The binder covers a surface built from strands and adjoining loops, with a small helical portion, on a Rieske (2Fe-2S) protein from Halobacteriales. Nonpolar side chains share this surface with charged ones, many of them acidic. The binder is a nanobody (VHH), and all three of its complementarity-determining regions (CDRs) reach the site. Every structure and outcome described here is computed, and none has been tested by experiment.

The target sequence, which may be one domain of the protein, is: MRRRDYAKALATVDGLTAVASLAAPLAGLQRVFEREYTGPVFGDGVPLVDAEGERIREDRLKNGEQITVFPELRPGIERAPTLLVRFPESDYGGDTEMAFTAGGYAAYSKICTHAGCMVANRKGDTWECPCHYGKFDPKSGASVVGGPAPRSLPQLPITVSSDGYLVATGDFEAPVGAGGG

The starting nanobody sequence is: EVQLVESGGGVVQPGRSLRLSCAASGFFIRLSIMHWVRQAPGKGLEWIGNIDFDGNTDYNPSLKSLVTISRDDSTNTLYLQMNSLRAEDTAIYYCARESDNDLGYDPLEHLDSWGKGTLVTVSS

A model of the two together, with the target as the first chain:
Amino acid sequence: MRRRDYAKALATVDGLTAVASLAAPLAGLQRVFEREYTGPVFGDGVPLVDAEGERIREDRLKNGEQITVFPELRPGIERAPTLLVRFPESDYGGDTEMAFTAGGYAAYSKICTHAGCMVANRKGDTWECPCHYGKFDPKSGASVVGGPAPRSLPQLPITVSSDGYLVATGDFEAPVGAGGG
Amino acid sequence: EVQLVESGGGVVQPGRSLRLSCAASGFFIRLSIMHWVRQAPGKGLEWIGNIDFDGNTDYNPSLKSLVTISRDDSTNTLYLQMNSLRAEDTAIYYCARESDNDLGYDPLEHLDSWGKGTLVTVSS
């Protein structure tokens, strides 16, 4: 099955972008809505963007690098921060869902599953949450390899669009953050 | 293209309050972790605190009772409120953006974009 068929469906959904821009005149309401938003963080065809609002080209990262990304449609919601990392595909272990990766990129929620802190530290290829020292291995599904976290960071299914940018193909595979959501 | 411009510095009397601003362009502060740092004459850099994506703040314990960090996402502006100023608070004050690619435990090691600073002089 070719990913191009999803791109055609995504073209018909771009009308949502126009609807979202109509919400801009209600900036106060939009801010309240974003703080209380409990729906999907990403969805099929939603581009990944950096803090500058720029979509992520497929050649953005070298192997071993990472960056924090956000859903283009709702970048400011509390559950949005997402770790995007790139490794050679052969480096990923069995707990990584390879169908959710693209070109060595894997994406996981940045929100720690223990207490909801940002997973802000990295030692070698291992992530560490600074609040209670939960440790996660991005090469193995962001699985817990130390500390008190009760489960892996949820993985985000991604692909490369026909225009060469990273996009989500659905929402995170599991609830984001502490307590399962 | 990333630019940070601090303002609001100047000469103030001891015991007074001052609010500094940091105007950001080329990126969204809402999507960034932002920091305030200062440097007193002849001294090294001293971390003041930060504000994360959700608006949560963390402060240098020695300054926690004297400072408050806030931001206005609609104007892309970071603020530092300083109270009960003392002569030892005389310094150049900088705002800075946290880098994603070099994550360590020392906040100062993670700052990749800096403003040029604004001078605060506390003098009677």

Residues are numbered sequentially along each chain, not by an antibody scheme. Each mutant is made from and compared with the reference, the best design so far, which at first is the starting nanobody.

## Serine in place of Phe53

In CDR2, the binder's Phe53 lies against target Phe70, Pro81 and Met118. The binder with serine in its place should bind the target less avidly than the reference. No reliable binding mode emerges, probably because a small polar side chain cannot cover this nonpolar patch as an aromatic ring does.

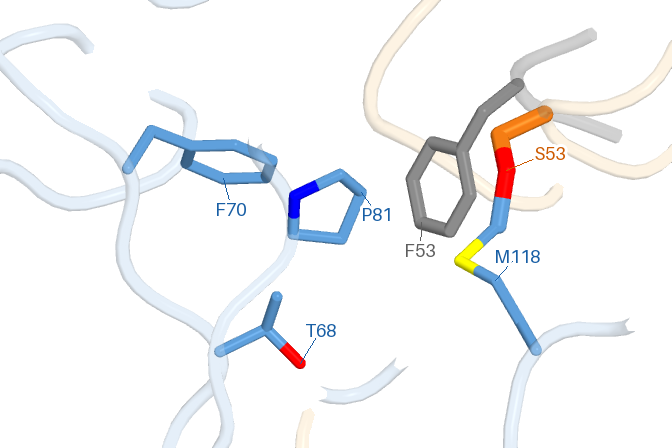
Serine (orange) in place of binder Phe53 (gray), with target Thr68, Phe70, Pro81 and Met118 (blue). Throughout, dashed lines are the polar contacts of just the one model drawn; some don't hold up in repeat predictions, and the text doesn't count them.

## Methionine in place of Phe28

The binder's Phe28, in CDR1, rests on target Glu52 and Gly53 and shares a main-chain hydrogen bond with target Ala51. The predicted affinity conferred by methionine here trails that of the reference. The mutant's position on the target is uncertain. A flexible chain may support this stretch of target loop less well than a broad, nonpolar ring.

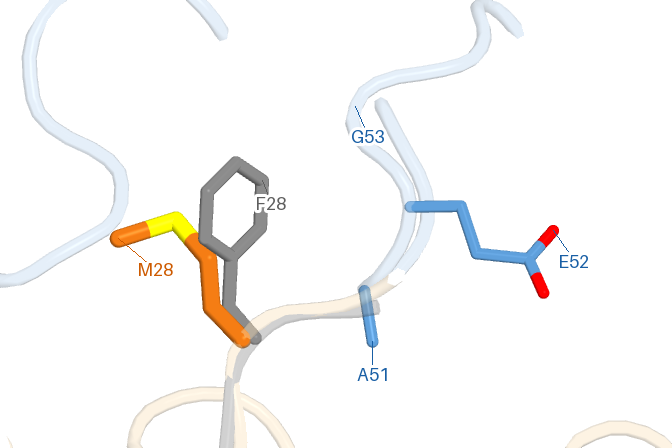
Methionine in place of binder Phe28, with target Ala51, Glu52 and Gly53.

## Lysine in place of Phe28, isoleucine in place of Arg30

Here binder Phe28, which meets target Ala51 through Gly53, becomes lysine, and binder Arg30, which hydrogen-bonds to the backbone of target Gly76, becomes isoleucine. Predicted target binding is diminished, and the complex is poorly defined. Isoleucine cannot donate a side-chain hydrogen bond and lysine lacks the ring, but their effects cannot be separated.

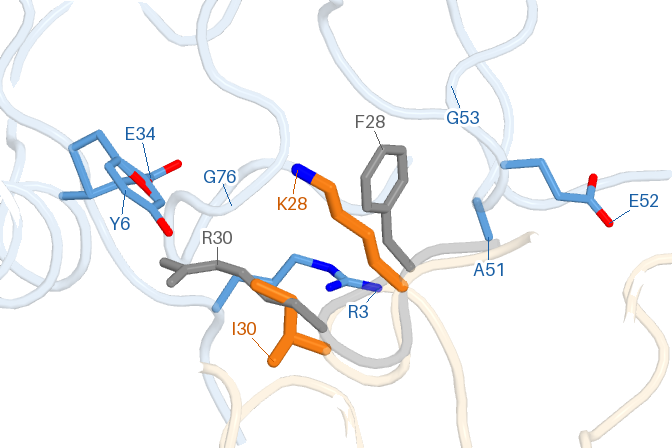
Lysine and isoleucine in place of binder Phe28 and Arg30, with target residues including Glu34, Ala51, Glu52 and Gly76.

## Leucine in place of Gly104

Gly104, in the binder's CDR3, makes no lasting contact with the target. With leucine there, the nanobody should bind less avidly than the reference. No dependable arrangement is found, and the contacts do not explain the result. The loop may need glycine's backbone freedom.

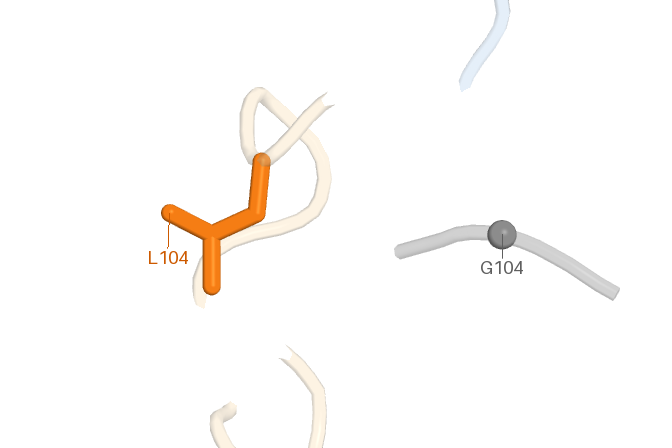
Leucine in place of binder Gly104, laid onto the earlier design's pose, with no target residue near enough to draw.

## Isoleucine in place of Leu31

The binder's Leu31, in CDR1, sits among target Ala51, Phe70 and Pro75. The computed affinity conferred by isoleucine falls short of that of the reference, and the mutant cannot be placed with confidence. As the two isomers are similarly nonpolar, shape is the likely cause: isoleucine branches closer to the backbone.

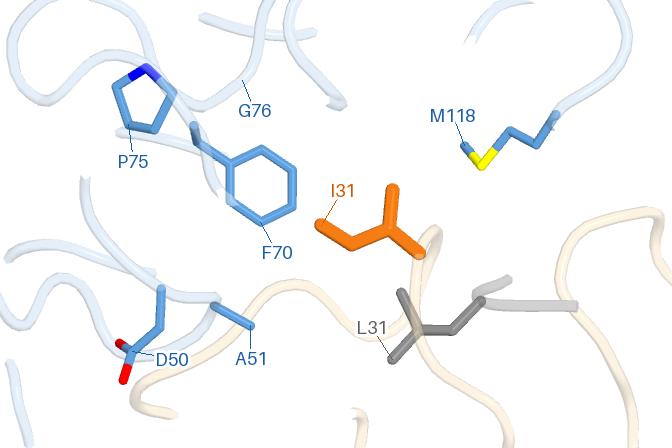
Isoleucine in place of binder Leu31, with target residues including Ala51, Phe70, Pro75 and Met118.

## Threonine in place of Leu31

The same binder leucine, in contact with target Ala51, Phe70 and Pro75, now becomes threonine. Modelled target binding is diminished, with no clear orientation for the nanobody. Threonine shares isoleucine's early branch and is also smaller and polar, which probably suits these nonpolar neighbours poorly.

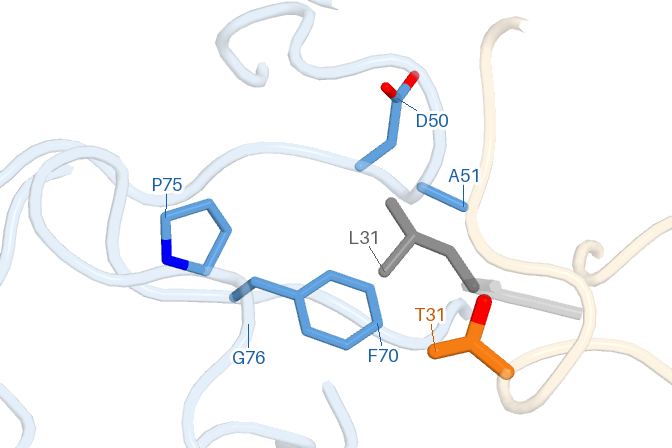
Threonine in place of binder Leu31, with target Asp50, Ala51, Phe70, Pro75 and Gly76.

## Alanine in place of Ser32

Ser32, in the binder's CDR1, only grazes target Ala51. The binder with alanine here should bind less avidly than the reference. Its placement is unresolved, and so slight an original contact does not account for the loss. The serine hydroxyl may help to shape the binder's own loop.

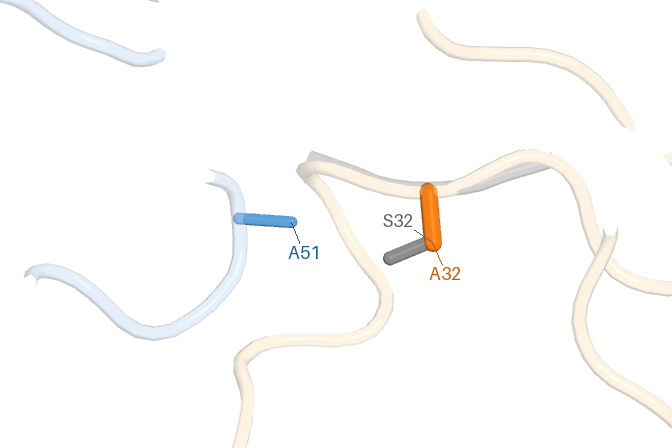
Alanine in place of binder Ser32, laid onto the earlier design's pose, with target Ala51.

## Proline in place of Asp100

In CDR3, the binder's Asp100 lies along Ile67 and Thr68 of a target strand and hydrogen-bonds to the threonine. The predicted affinity conferred by proline exceeds that of the reference, and this mutant becomes the new reference.

The nanobody shifts, with Pro100 resting on target Ile67 and forming a backbone-to-backbone hydrogen bond with target Thr68. Proline's rigidity may hold the loop in a shape suited to pairing with the strand. The gain comes even though binder Arg71 now approaches the like-charged target Arg31.

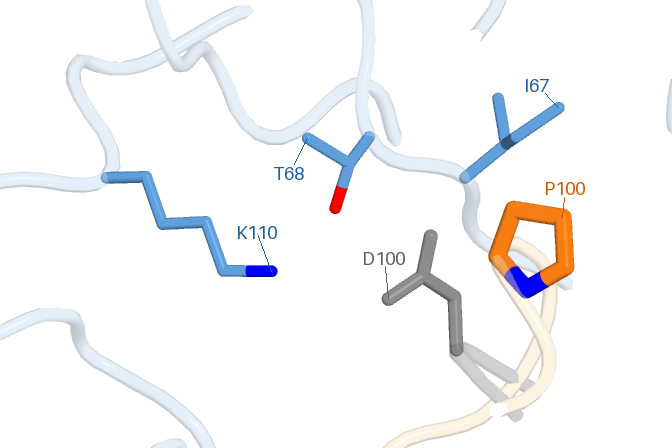
Proline in place of binder Asp100, with target Ile67, Thr68 and Lys110.

## Lysine in place of Arg97

The binder's Arg97, at the base of CDR3, forms a salt bridge with target Glu52. In the lysine mutant, predicted target binding is greatly diminished, and no convincing complex forms. Since the positive charge is retained, the bridge probably depends on arginine's reach and its flat, hydrogen-bonding guanidinium group.

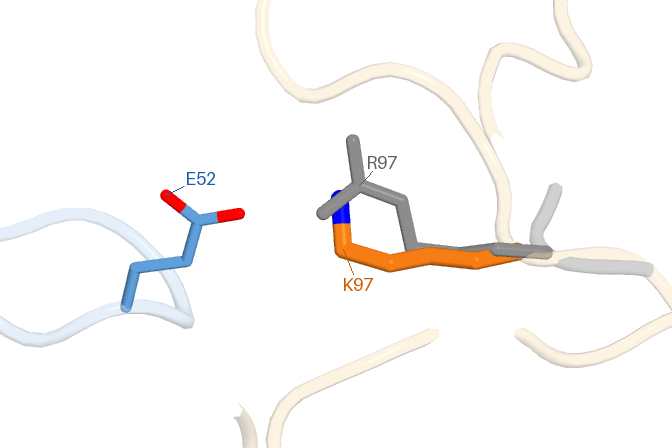
Lysine in place of binder Arg97, with target Glu52.

## Methionine in place of Asn101

Asn101, in the binder's CDR3, brushes target Gln66 and Ile67. The binder with methionine here should bind more avidly than the reference, and the replacement is carried forward.

Met101 settles against target Glu65 and Ile67, while the nanobody moves and its Asp54 loses a backbone hydrogen bond with target Arg35. The longer, nonpolar side chain probably turns a marginal contact into useful packing along the strand.

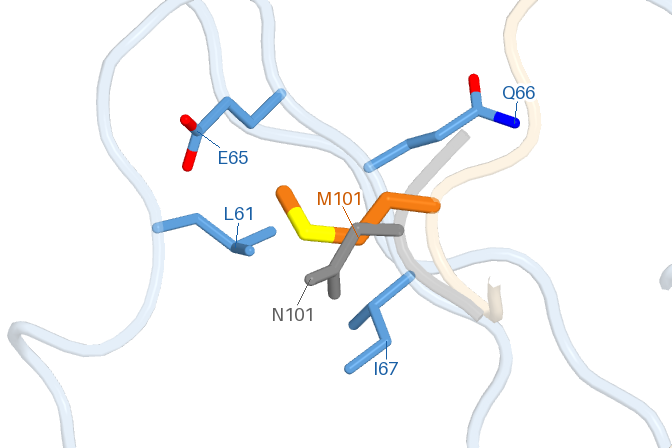
Methionine in place of binder Asn101, with target Leu61, Glu65, Gln66 and Ile67.

## Methionine in place of Asp54

The binder's Asp54, in CDR2, lies near target Glu78, which is also negatively charged. The expected affinity conferred by methionine exceeds that of the reference, and the mutant takes over as the reference.

Met54 lies against target Glu78, plausibly exchanging repulsion for packing. The binder also repositions: its Leu103 gains contact with target Leu83, Ala120 and Asn121, while its Pro100 leaves target Ile67. Part of the benefit may therefore arise in CDR3.

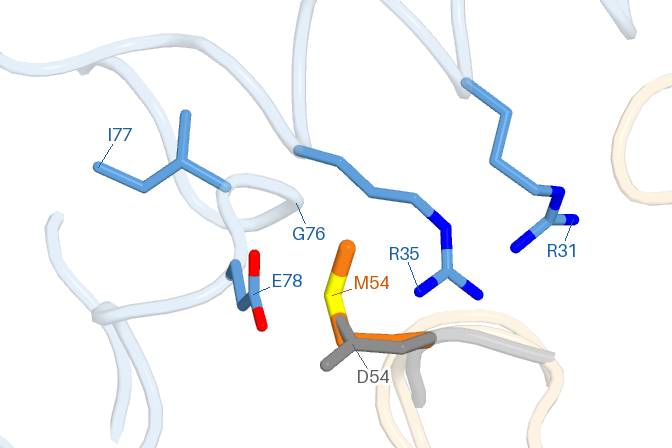
Methionine in place of binder Asp54, with the old binder laid onto the new pose and target Arg31, Arg35, Gly76, Ile77 and Glu78 drawn.

## Phenylalanine in place of Leu31

This mutant puts phenylalanine where binder Leu31 meets target Ala51, Phe70 and Pro75. Computed target binding is sharply diminished, and no trustworthy geometry is obtained. The ring may be too bulky. Together with isoleucine and threonine, it suggests a site that selects for leucine's particular size and shape.

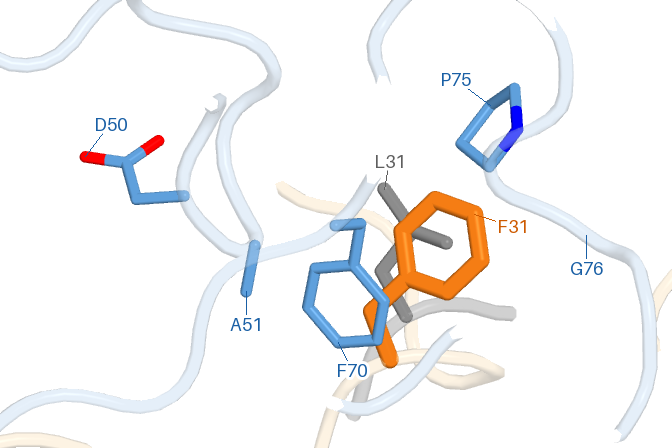
Phenylalanine in place of binder Leu31, with target Asp50, Ala51, Phe70, Pro75 and Gly76.

## Threonine in place of Phe27, histidine in place of Phe28

Both of these CDR1 phenylalanines rest on target Glu52, and binder Phe28 also bonds through its backbone to target Ala51. The binder with threonine and histidine in their places should bind far less avidly than the reference.

Both new residues still touch target Glu52, but the backbone bond is gone. In the shifted complex, binder Leu103 loses target Leu83, Arg122 and Trp127, although binder Tyr105 gains target Lys123. The phenyl rings may help to orient the whole nanobody, but the loss cannot be assigned to either replacement alone.

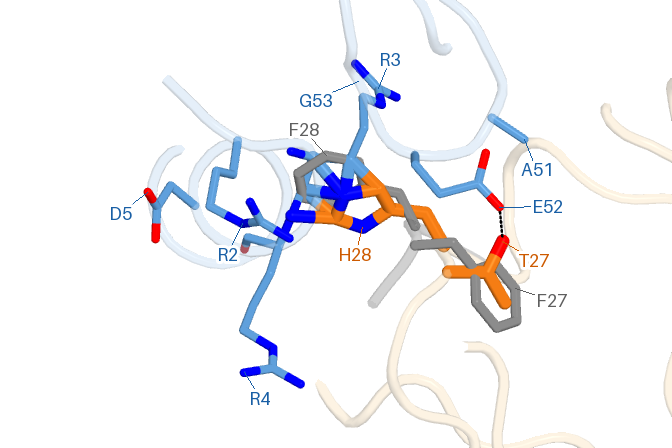
Threonine and histidine in place of binder Phe27 and Phe28, with target residues including Ala51, Glu52 and Gly53.

## Histidine in place of Gly26, leucine in place of Asn56

The binder's Gly26, in CDR1, makes glancing contact with target Glu52, and its Asn56, in CDR2, has no consistent target partner. The predicted affinity conferred by histidine and leucine together trails that of the reference.

Neither new residue adds a contact. The binder shifts, however, and its Leu103 parts from target Gln66, Leu83 and Ala120. The cost is probably indirect, and either replacement could be responsible.

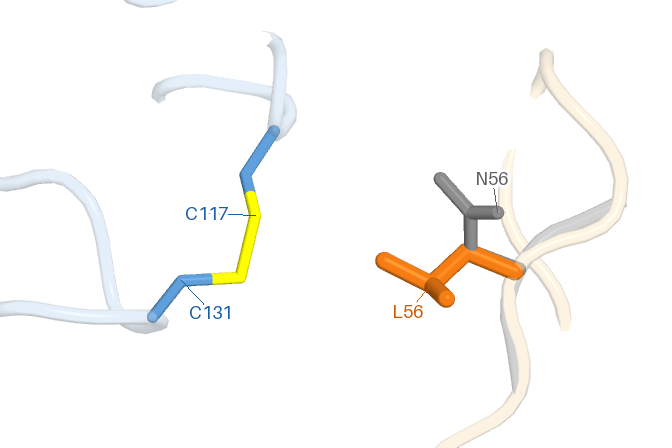
Leucine in place of binder Asn56, with the old binder laid onto the new pose and target Cys117 and Cys131 drawn.

## Tyrosine in place of Phe53, threonine in place of Tyr105

In the reference, binder Phe53 covers target Thr68, Phe70, Pro81 and Met118. Binder Tyr105, in CDR3, touches target Asn121 and Glu128 and hydrogen-bonds to the latter. With tyrosine at 53 and threonine at 105, predicted target binding is enhanced, and both replacements are kept.

Tyr53 gives up target Thr68, retains the nonpolar contacts and adds a hydrogen bond to target Lys110. Thr105 keeps target Asn121 but loses Glu128. A ring that also offers a hydroxyl is a plausible source of the gain, though neither replacement is tested alone.

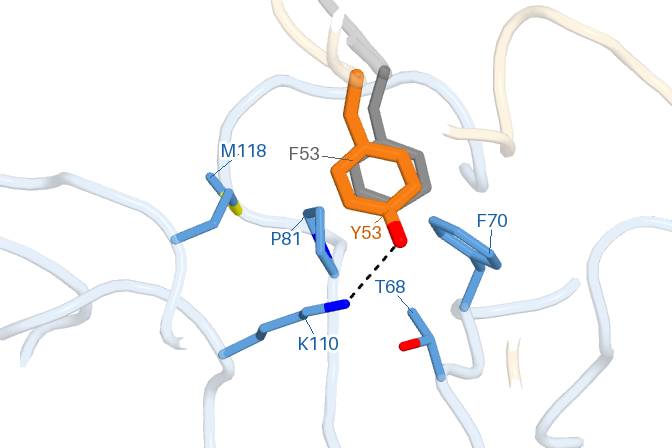
Tyrosine in place of binder Phe53, with target Thr68, Phe70, Pro81, Lys110 and Met118.

## The resulting design and the preferences of the site

This last mutant is the best design overall, carrying Tyr53, Met54, Pro100, Met101 and Thr105. It is predicted to bind far better than the starting nanobody, and its interface is modelled with confidence.

Its sequence is: EVQLVESGGGVVQPGRSLRLSCAASGFFIRLSIMHWVRQAPGKGLEWIGNIDYMGNTDYNPSLKSLVTISRDDSTNTLYLQMNSLRAEDTAIYYCARESPMDLGTDPLEHLDSWGKGTLVTVSS

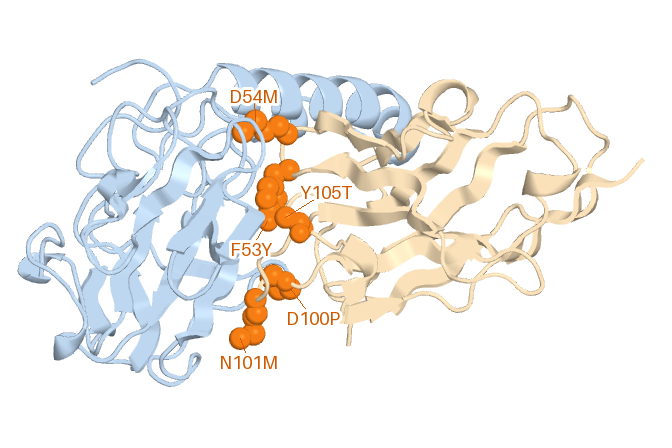
The whole final complex, with the target pale blue, the binder pale orange and the side chains that differ from the start as orange spheres.

The predictions favor a binder that holds target Glu52 with phenylalanines at 27 and 28 and a salt-bridging arginine at 97. Beside them, leucine at 31 fits against target Ala51, Phe70 and Pro75, while binder Arg30 reaches target Glu34 and the backbone of Gly76. In CDR2, they favor an aromatic ring at 53 over target Phe70, Pro81 and Met118, where tyrosine can also bond to Lys110, and an uncharged methionine at 54 beside target Glu78.

In CDR3, the favored residues are proline at 100, pairing with the backbone of target Thr68, and methionine at 101, lying on target Glu65 and Ile67. Binder Leu103 packs broadly against target residues including Leu83, Ala120 and Trp127, and binder Gly104 bonds to the backbone of target Ala120.

The predictions disfavor an acid at binder position 54, a small polar residue at 53, loss of the phenyl ring at 28 and bulk at 104. They also argue against some seemingly conservative replacements: isoleucine or phenylalanine at 31, alanine in place of Ser32, and lysine in place of Arg97.